The target is a DUF3284 domain-containing protein from Bacillota.

Target sequence: MKVKVNVHVNAAAIYRILLKELQKDIKQQVKLAKRPAQLHQGYAYTQKLKFHDKEYRIPVTIEALQEAQYYKVKSQYPKYTQTISYRLQPLDENYTCIIYQEKLHDVHFGIRLLSFLKGHLYRMKIVQYLHHLEDEAKKQNEIHRNRKGE

Starting minibinder sequence: EKLTREEIEERARRLGAEAFVLPEDDAEALRRYRHIPAMPEAEGATPEFVFLDDGRLVVLVTPPPQ

Modelled complex:
Amino acid sequence: MKVKVNVHVNAAAIYRILLKELQKDIKQQVKLAKRPAQLHQGYAYTQKLKFHDKEYRIPVTIEALQEAQYYKVKSQYPKYTQTISYRLQPLDENYTCIIYQEKLHDVHFGIRLLSFLKGHLYRMKIVQYLHHLEDEAKKQNEIHRNRKGE
Amino acid sequence: EKLTREEIEERARRLGAEAFVLPEDDAEALRRYRHIPAMPEAEGATPEFVFLDDGRLVVLVTPPPQ
Repeated sequence: MKVKVNVHVNAAAIYRILLKELQKDIKQQVKLAKRPAQLHQGYAYTQKLKFHDKEYRIPVTIEALQEAQYYKVKSQYPKYTQTISYRLQPLDENYTCIIYQEKLHDVHFGIRLLSFLKGHLYRMKIVQYLHHLEDEAKKQNEIHRNRKGE
Repeated sequence: EKLTREEIEERARRLGAEAFVLPEDDAEALRRYRHIPAMPEAEGATPEFVFLDDGRLVVLVTPPPQ
């Protein structure tokens, strides 16, 4: 699945929000970490997912970190491996095309719920999330602008 | 279509489905949505989507026929 959205904010700001969201998840999943993780390509952690009465351990690996350009993460679920990537293409100084791509790998025979991840509702939620990133990036830029103007 | 909590519970009961209420936060809702089809217990199940009257999305997951 591939989703393209144009946003009225610079690529570096979107990238910072993506990493902020990742750091938030690492902090929640890795209880010993009181400091921000040093993120790099190959960094890995484990998400704990509770589904019904079972707990699953989902390995998450950063597959690419390209400052203000590209971010890719891999999640190894029980039934398939998922990669999610964000490519950020500046169209202008404060105008960016976000290319969201989601791929499924190692799909086991008999998974019928994959239509969940192809429906209009799922795509709509992705678009809403990308605009959430835009809103957060604008807020962060406004904070920085105010500090500089003092 | 928006339904009350009681209406959703009744529909889930009629379908033999489990109801997953997604949070309002878009990032968390998207994350929770992805997890449903990724789990072994969901193999062969059928999804339906409804809205709670408060605007939250609910996924009804009907188990596969035996």

All structures and outcomes here come from computational prediction, not from measurement.

## Mutant 1: E41D/F49Y

Each mutant is compared with the parent sequence, the best design so far. Binder E41 contacts target F51, K54 and Y56, while binder F49 rests against target F116 and L121. Following E41D/F49Y, the binder is predicted to bind far less tightly. No reliable pose emerges, so contacts cannot show which change is responsible.

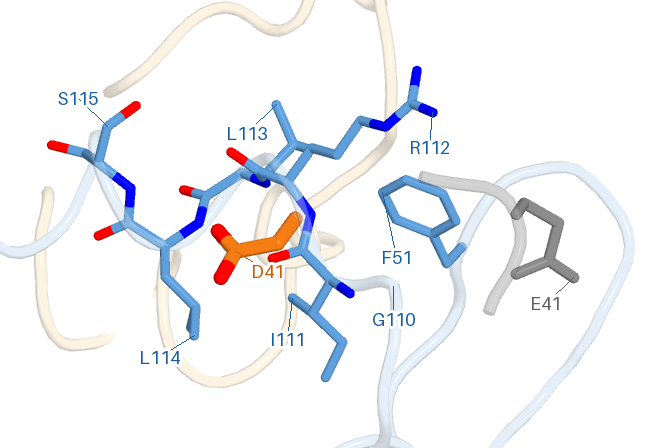
E41D laid onto the parent's pose near target F51 and I111, with the old side chain gray, the new one orange and target residues blue. Each close-up shows one of several predicted models, with close polar atoms joined by dashes; the description keeps to bonds found in a majority of the models.

## Mutant 2: D26V

D26, in the binder's second helix, only grazes target K125, Q128, Y129 and H132. The predicted effect of D26V is to reduce binding. The mutant cannot be placed on the target with confidence, which leaves the loss unexplained.

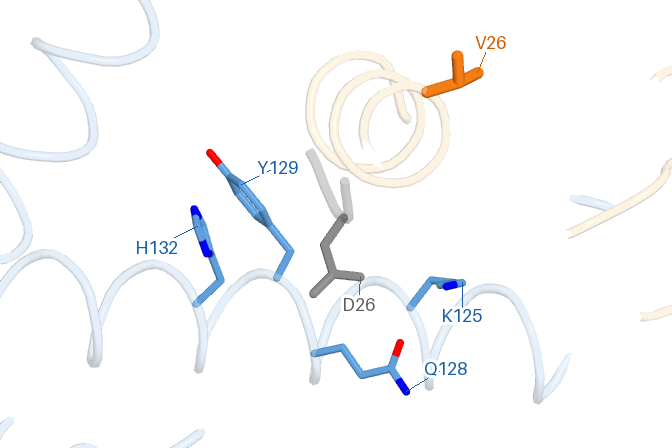
D26V laid onto the parent's pose, with target K125, Q128, Y129 and H132.

## Mutant 3: P40A/F51E

Binder P40, in the second helix, lies against target Y56, P78 and K79; the binder's own F51, in the second strand, has no stable contact. Predicted binding with P40A/F51E improves greatly, and this becomes the parent sequence.

The pose shifts: A40 only brushes target F51, E51 meets target L121, and binder A42 takes over target Y56 and P78. Removing proline may let the helix settle differently, but neither change is tested alone.

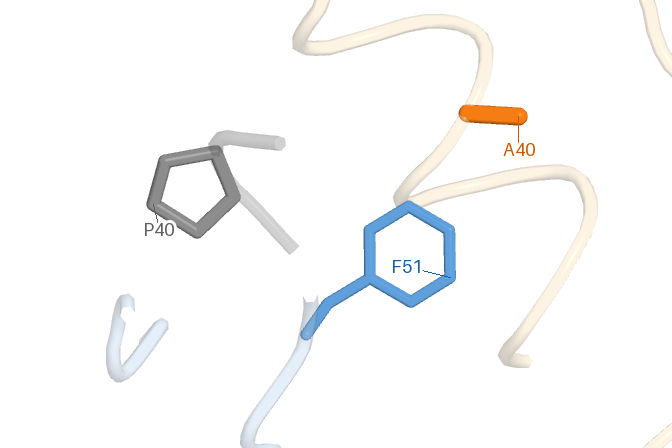
P40A near target F51, with the old binder laid onto the new pose.

## Mutant 4: F49P

F49, in the binder's second strand, now touches only target F116. Computed affinity after F49P stands above that of the parent sequence, so the change is kept. Proline reaches both F116 and L121 of the target, while binder R31 gains a salt bridge to target D25 and binder R34 a hydrogen bond to target Y122. The compact ring may allow a closer fit.

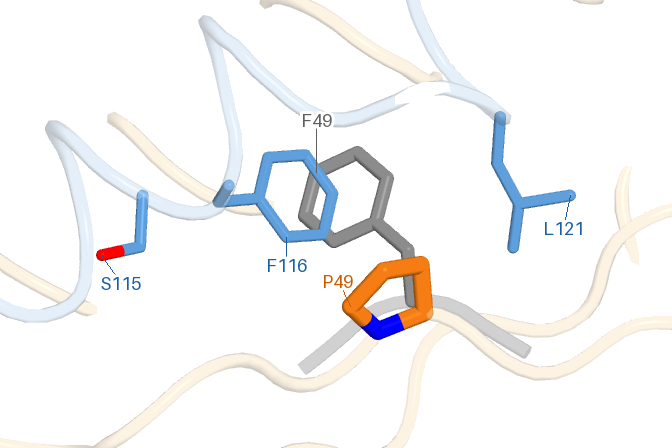
F49P with target S115, F116 and L121.

## Mutant 5: A27G/R34L

In the second helix, binder A27 touches target Y129, and binder R34 lies against target I84 and Y122 while hydrogen bonding to Y100 and Y122. A27G/R34L is predicted to make binding far worse.

In a shifted pose, the G27 backbone bonds to target E21 and Y129, and L34 meets target Y80, L104 and Y122. Leucine cannot replace arginine's hydrogen bonds, and glycine can loosen a helix; either could contribute.

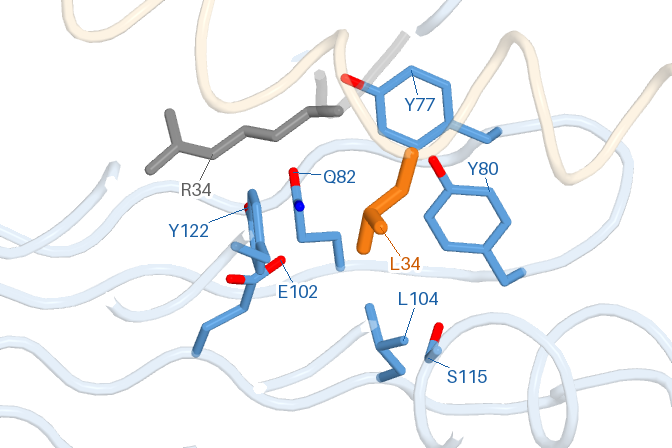
R34L with target Y80, E102, L104 and Y122.

## Mutant 6: D26E/M39A

Binder D26 touches target Q128 and H132, and binder M39 nestles among target L49, F51, Y56, Y77 and P78. In predicted binding, the D26E/M39A mutant is essentially unchanged, and the parent sequence stays.

E26 forms a salt bridge with target K125, while A39 loses target Y77 and P78. A gain may offset a loss, or both changes may matter little.

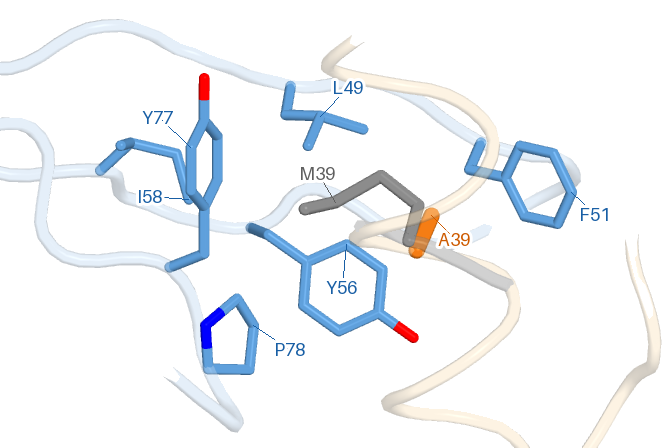
M39A with target L49, F51, Y56, Y77 and P78.

## Mutant 7: R34A/P49W

Binder R34 hydrogen bonds to target Y100 and Y122, and binder P49 sits against target F116 and L121. Following R34A/P49W, the binder is expected to bind far less tightly. There is no dependable pose to inspect. Lost polar contacts at 34 and excess bulk at 49 are both plausible causes.

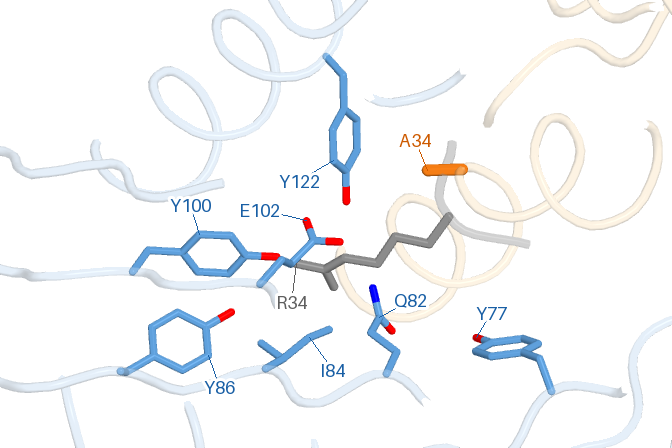
R34A with target I84, Y100, E102 and Y122.

## Mutant 8: D26I

Binder D26 faces Q128 and H132 on a target helix. What D26I does to predicted binding is improve it, and the change joins the parent sequence.

I26 contacts target K125 and Y129 as well, and binder L30 gains target K125 and I126. Isoleucine probably covers the rings and the lysine's hydrocarbon stem better. Hydrophobicity alone seems insufficient, since the smaller valine fares worse than aspartate, albeit in an earlier parent.

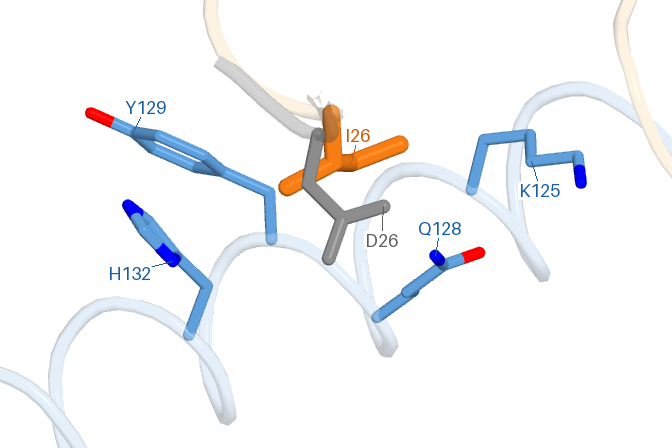
D26I with target K125, Q128, Y129 and H132.

## Mutant 9: P49Y

Binder P49 now rests on target F116 alone. Modelled binding with P49Y worsens, so proline stays. Tyrosine loses that contact and merely skims target L121. Together with the phenylalanine and tryptophan results, this suggests that large aromatic side chains fit poorly here.

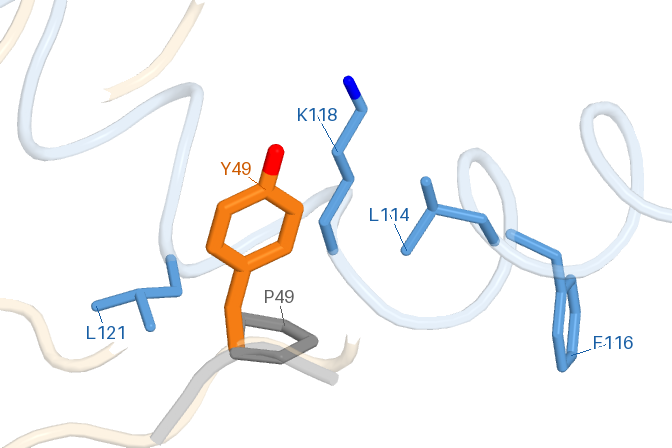
P49Y with target L114, F116, K118 and L121.

## Mutant 10: H35N

H35, in the binder's second helix, hydrogen bonds to target Q47 and touches L49 and Y77. Predicted affinity after H35N stands level with that of the parent sequence, which is retained. N35 keeps target L49 and hydrogen bonds to Y77, so one polar contact may stand in for another.

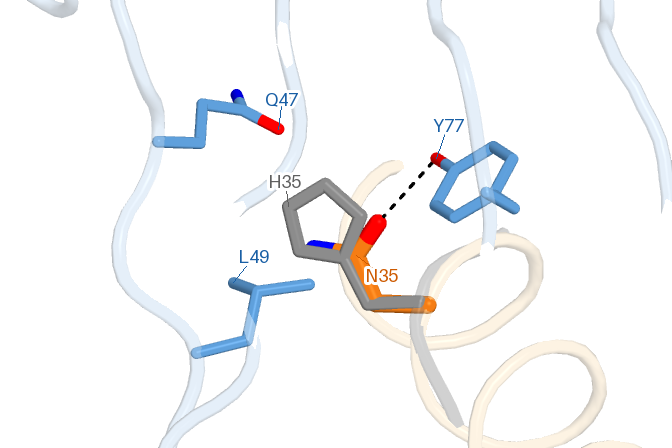
H35N with target Q47, L49 and Y77.

## Mutant 11: I26G/A38L

Binder I26 covers target K125, Q128, Y129 and H132, while binder A38, in the same helix, meets target Y77 and Y80. I26G/A38L is predicted to make the design bind far worse.

G26 retains only a faint contact with target Y129, whereas L38 adds target L104 and L113. Losing isoleucine is a likely cost, but leucine may also displace its neighbours, since binder A42 leaves target Y56 and P78.

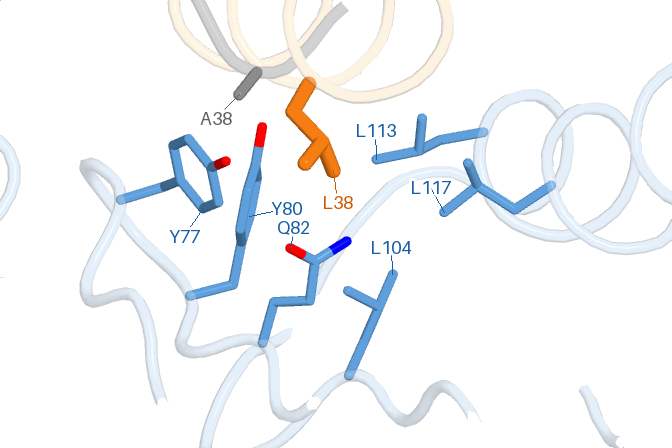
A38L with target Y77, Y80, L104 and L113.

## Mutant 12: P37T/M39F

In the second helix, binder P37 lightly touches target Y80 and F116, and binder M39 contacts target L49, F51, Y56, Y77 and P78. In computed binding, the P37T/M39F mutant is improved, and both changes are carried forward.

T37 only grazes target Y80, while F39 trades target Y77 for I58. An aromatic ring may suit this hydrophobic patch, and removing proline may ease the helix, but their contributions are not separated.

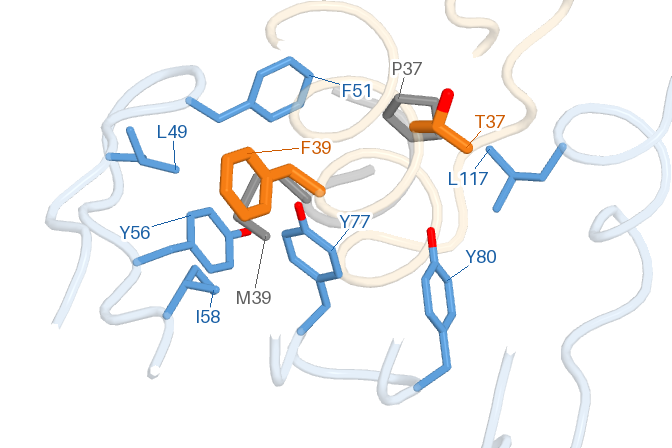
M39F and P37T with target L49, F51, Y56, I58 and Y80.

## Mutant 13: R31M

R31, in the binder's second helix, forms a salt bridge with target D25. Following R31M, the binder is predicted to bind about as tightly as the parent sequence, which stays. Methionine hardly reaches D25, suggesting that the bridge is dispensable, although a new hydrogen bond from binder E43 to target Y56 may compensate.

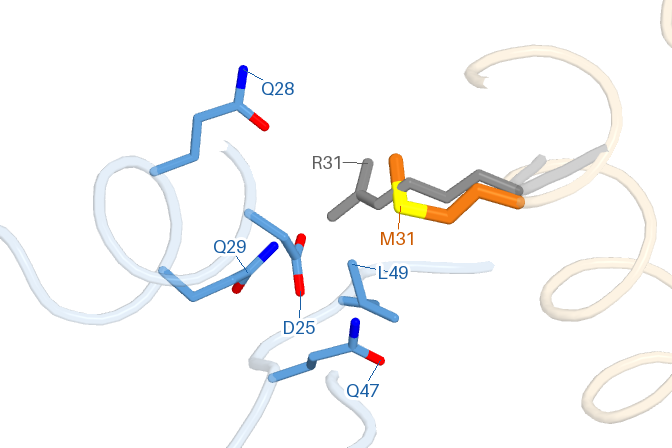
R31M with target D25, Q28 and Q29.

## Mutant 14: I26T/A38K

Binder I26 spans target K125, Q128, Y129 and H132, and binder A38 touches target Y77. The modelled effect of I26T/A38K is to reduce binding sharply.

T26 keeps only target Y129. K38 extends to target Y80 and L104, while binder R34 loses its bond to target Y100. Poorer coverage at 26, crowding at 38, or both could explain the drop.

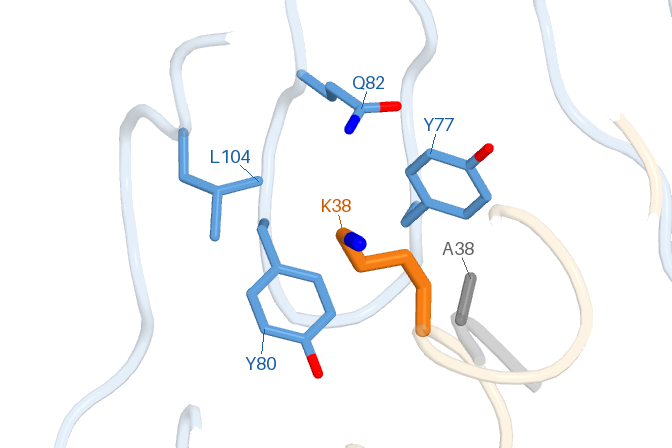
A38K with target Y77, Y80, Q82 and L104.

## Mutant 15: R31P/E43D

Binder R31 pairs with target D25, and binder E43, further along the helix, touches target F51 and hydrogen bonds to H52. Predicted binding with R31P/E43D holds, and neither change is adopted.

P31 makes no lasting contact, while D43 forms a salt bridge with target K54 and a hydrogen bond with Y56. This target region appears to offer alternative partners for an acidic side chain.

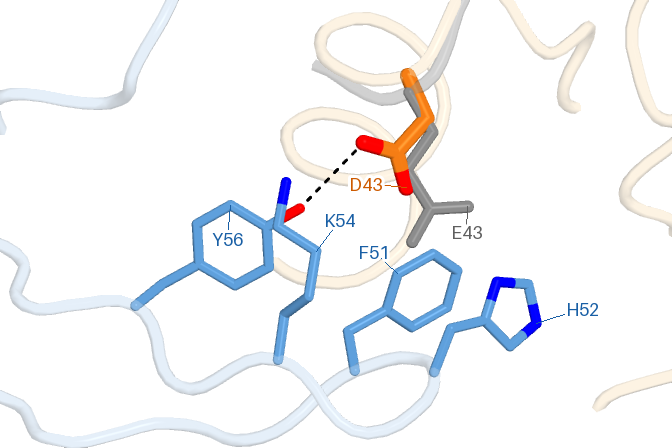
E43D with target F51, H52, K54 and Y56.

## Mutant 16: R31K/F39I

Binder R31 pairs with target D25, and binder F39 lies among target L49, F51, Y56, I58 and P78. Expected affinity after R31K/F39I is about level with that of the parent sequence, which is kept.

K31 preserves the salt bridge and adds a hydrogen bond to target Q28. I39 retains target L49, F51 and Y56, which may be the essential part of that patch.

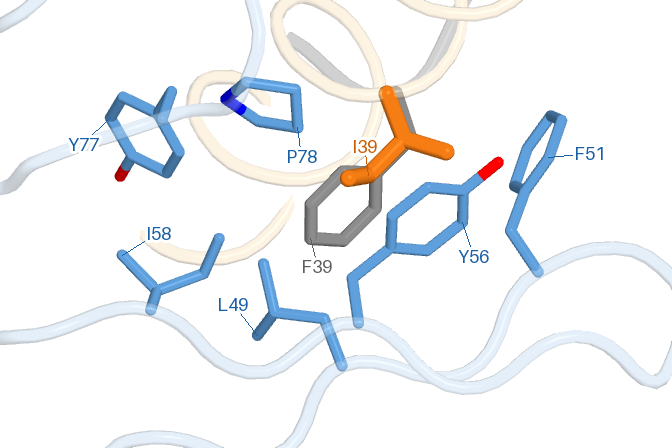
F39I with target L49, F51, Y56, I58 and P78.

## Mutant 17: R34N/T37I

Binder R34 touches target I84, hydrogen bonds to Y100 and Y122, and forms a salt bridge with E102; binder T37 brushes target Y80. R34N/T37I makes essentially no difference to predicted binding and is not carried forward.

N34 hydrogen bonds to target Q82, K118 and Y122, and I37 leans on target L117 and K118. Unlike leucine or alanine, asparagine may supply a substitute polar network, though I37 could be offsetting a loss.

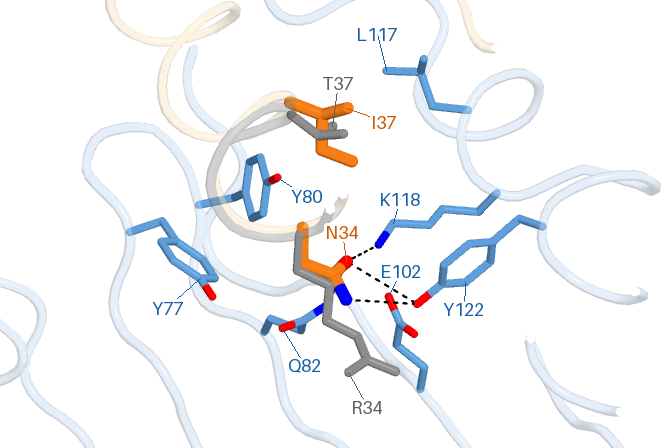
R34N and T37I with target Q82, L117, K118 and Y122.

## What the predictions favor

The best design overall is mutant 12, which carries D26I/P37T/M39F/P40A/F49P/F51E and is predicted to bind far better than the start, with a confidently modelled interface.

Final sequence: EKLTREEIEERARRLGAEAFVLPEDIAEALRRYRHITAFAEAEGATPEPVELDDGRLVVLVTPPPQ

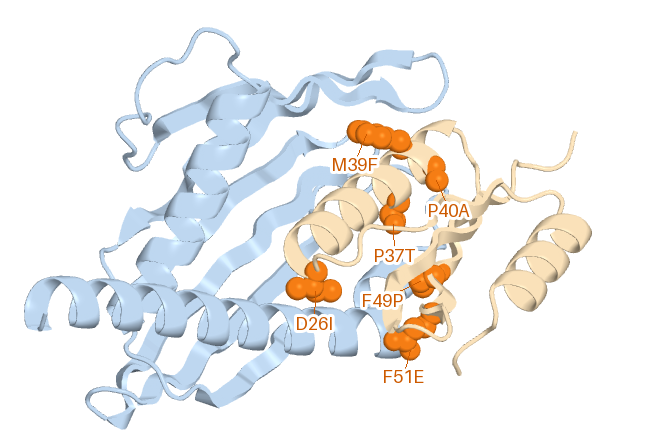
The final complex, with the target pale blue, the binder pale orange and side chains that differ from the start as orange spheres.

The binder's second helix carries most of the interface. The predictions favor isoleucine at 26, which joins binder A27 and L30 around target Y129, and a hydrogen bonding side chain at 34, facing target Y122 and its polar neighbours. Position 39 suits a hydrophobic residue against target L49, F51 and Y56, though it need not be aromatic. On the second strand, compact proline is preferred at 49. Alanine at 40 and glutamate at 51 are favored as a pair, with E51 forming a salt bridge to target K125 in the final model. Binder positions 31, 35 and 43 tolerate the changes tried.

The predictions argue against valine at 26 and large aromatics at 49. With less certainty, because these changes come in pairs, they also disfavor glycine or threonine at 26, glycine at 27, leucine or alanine at 34, bulky side chains at 38 and aspartate at 41.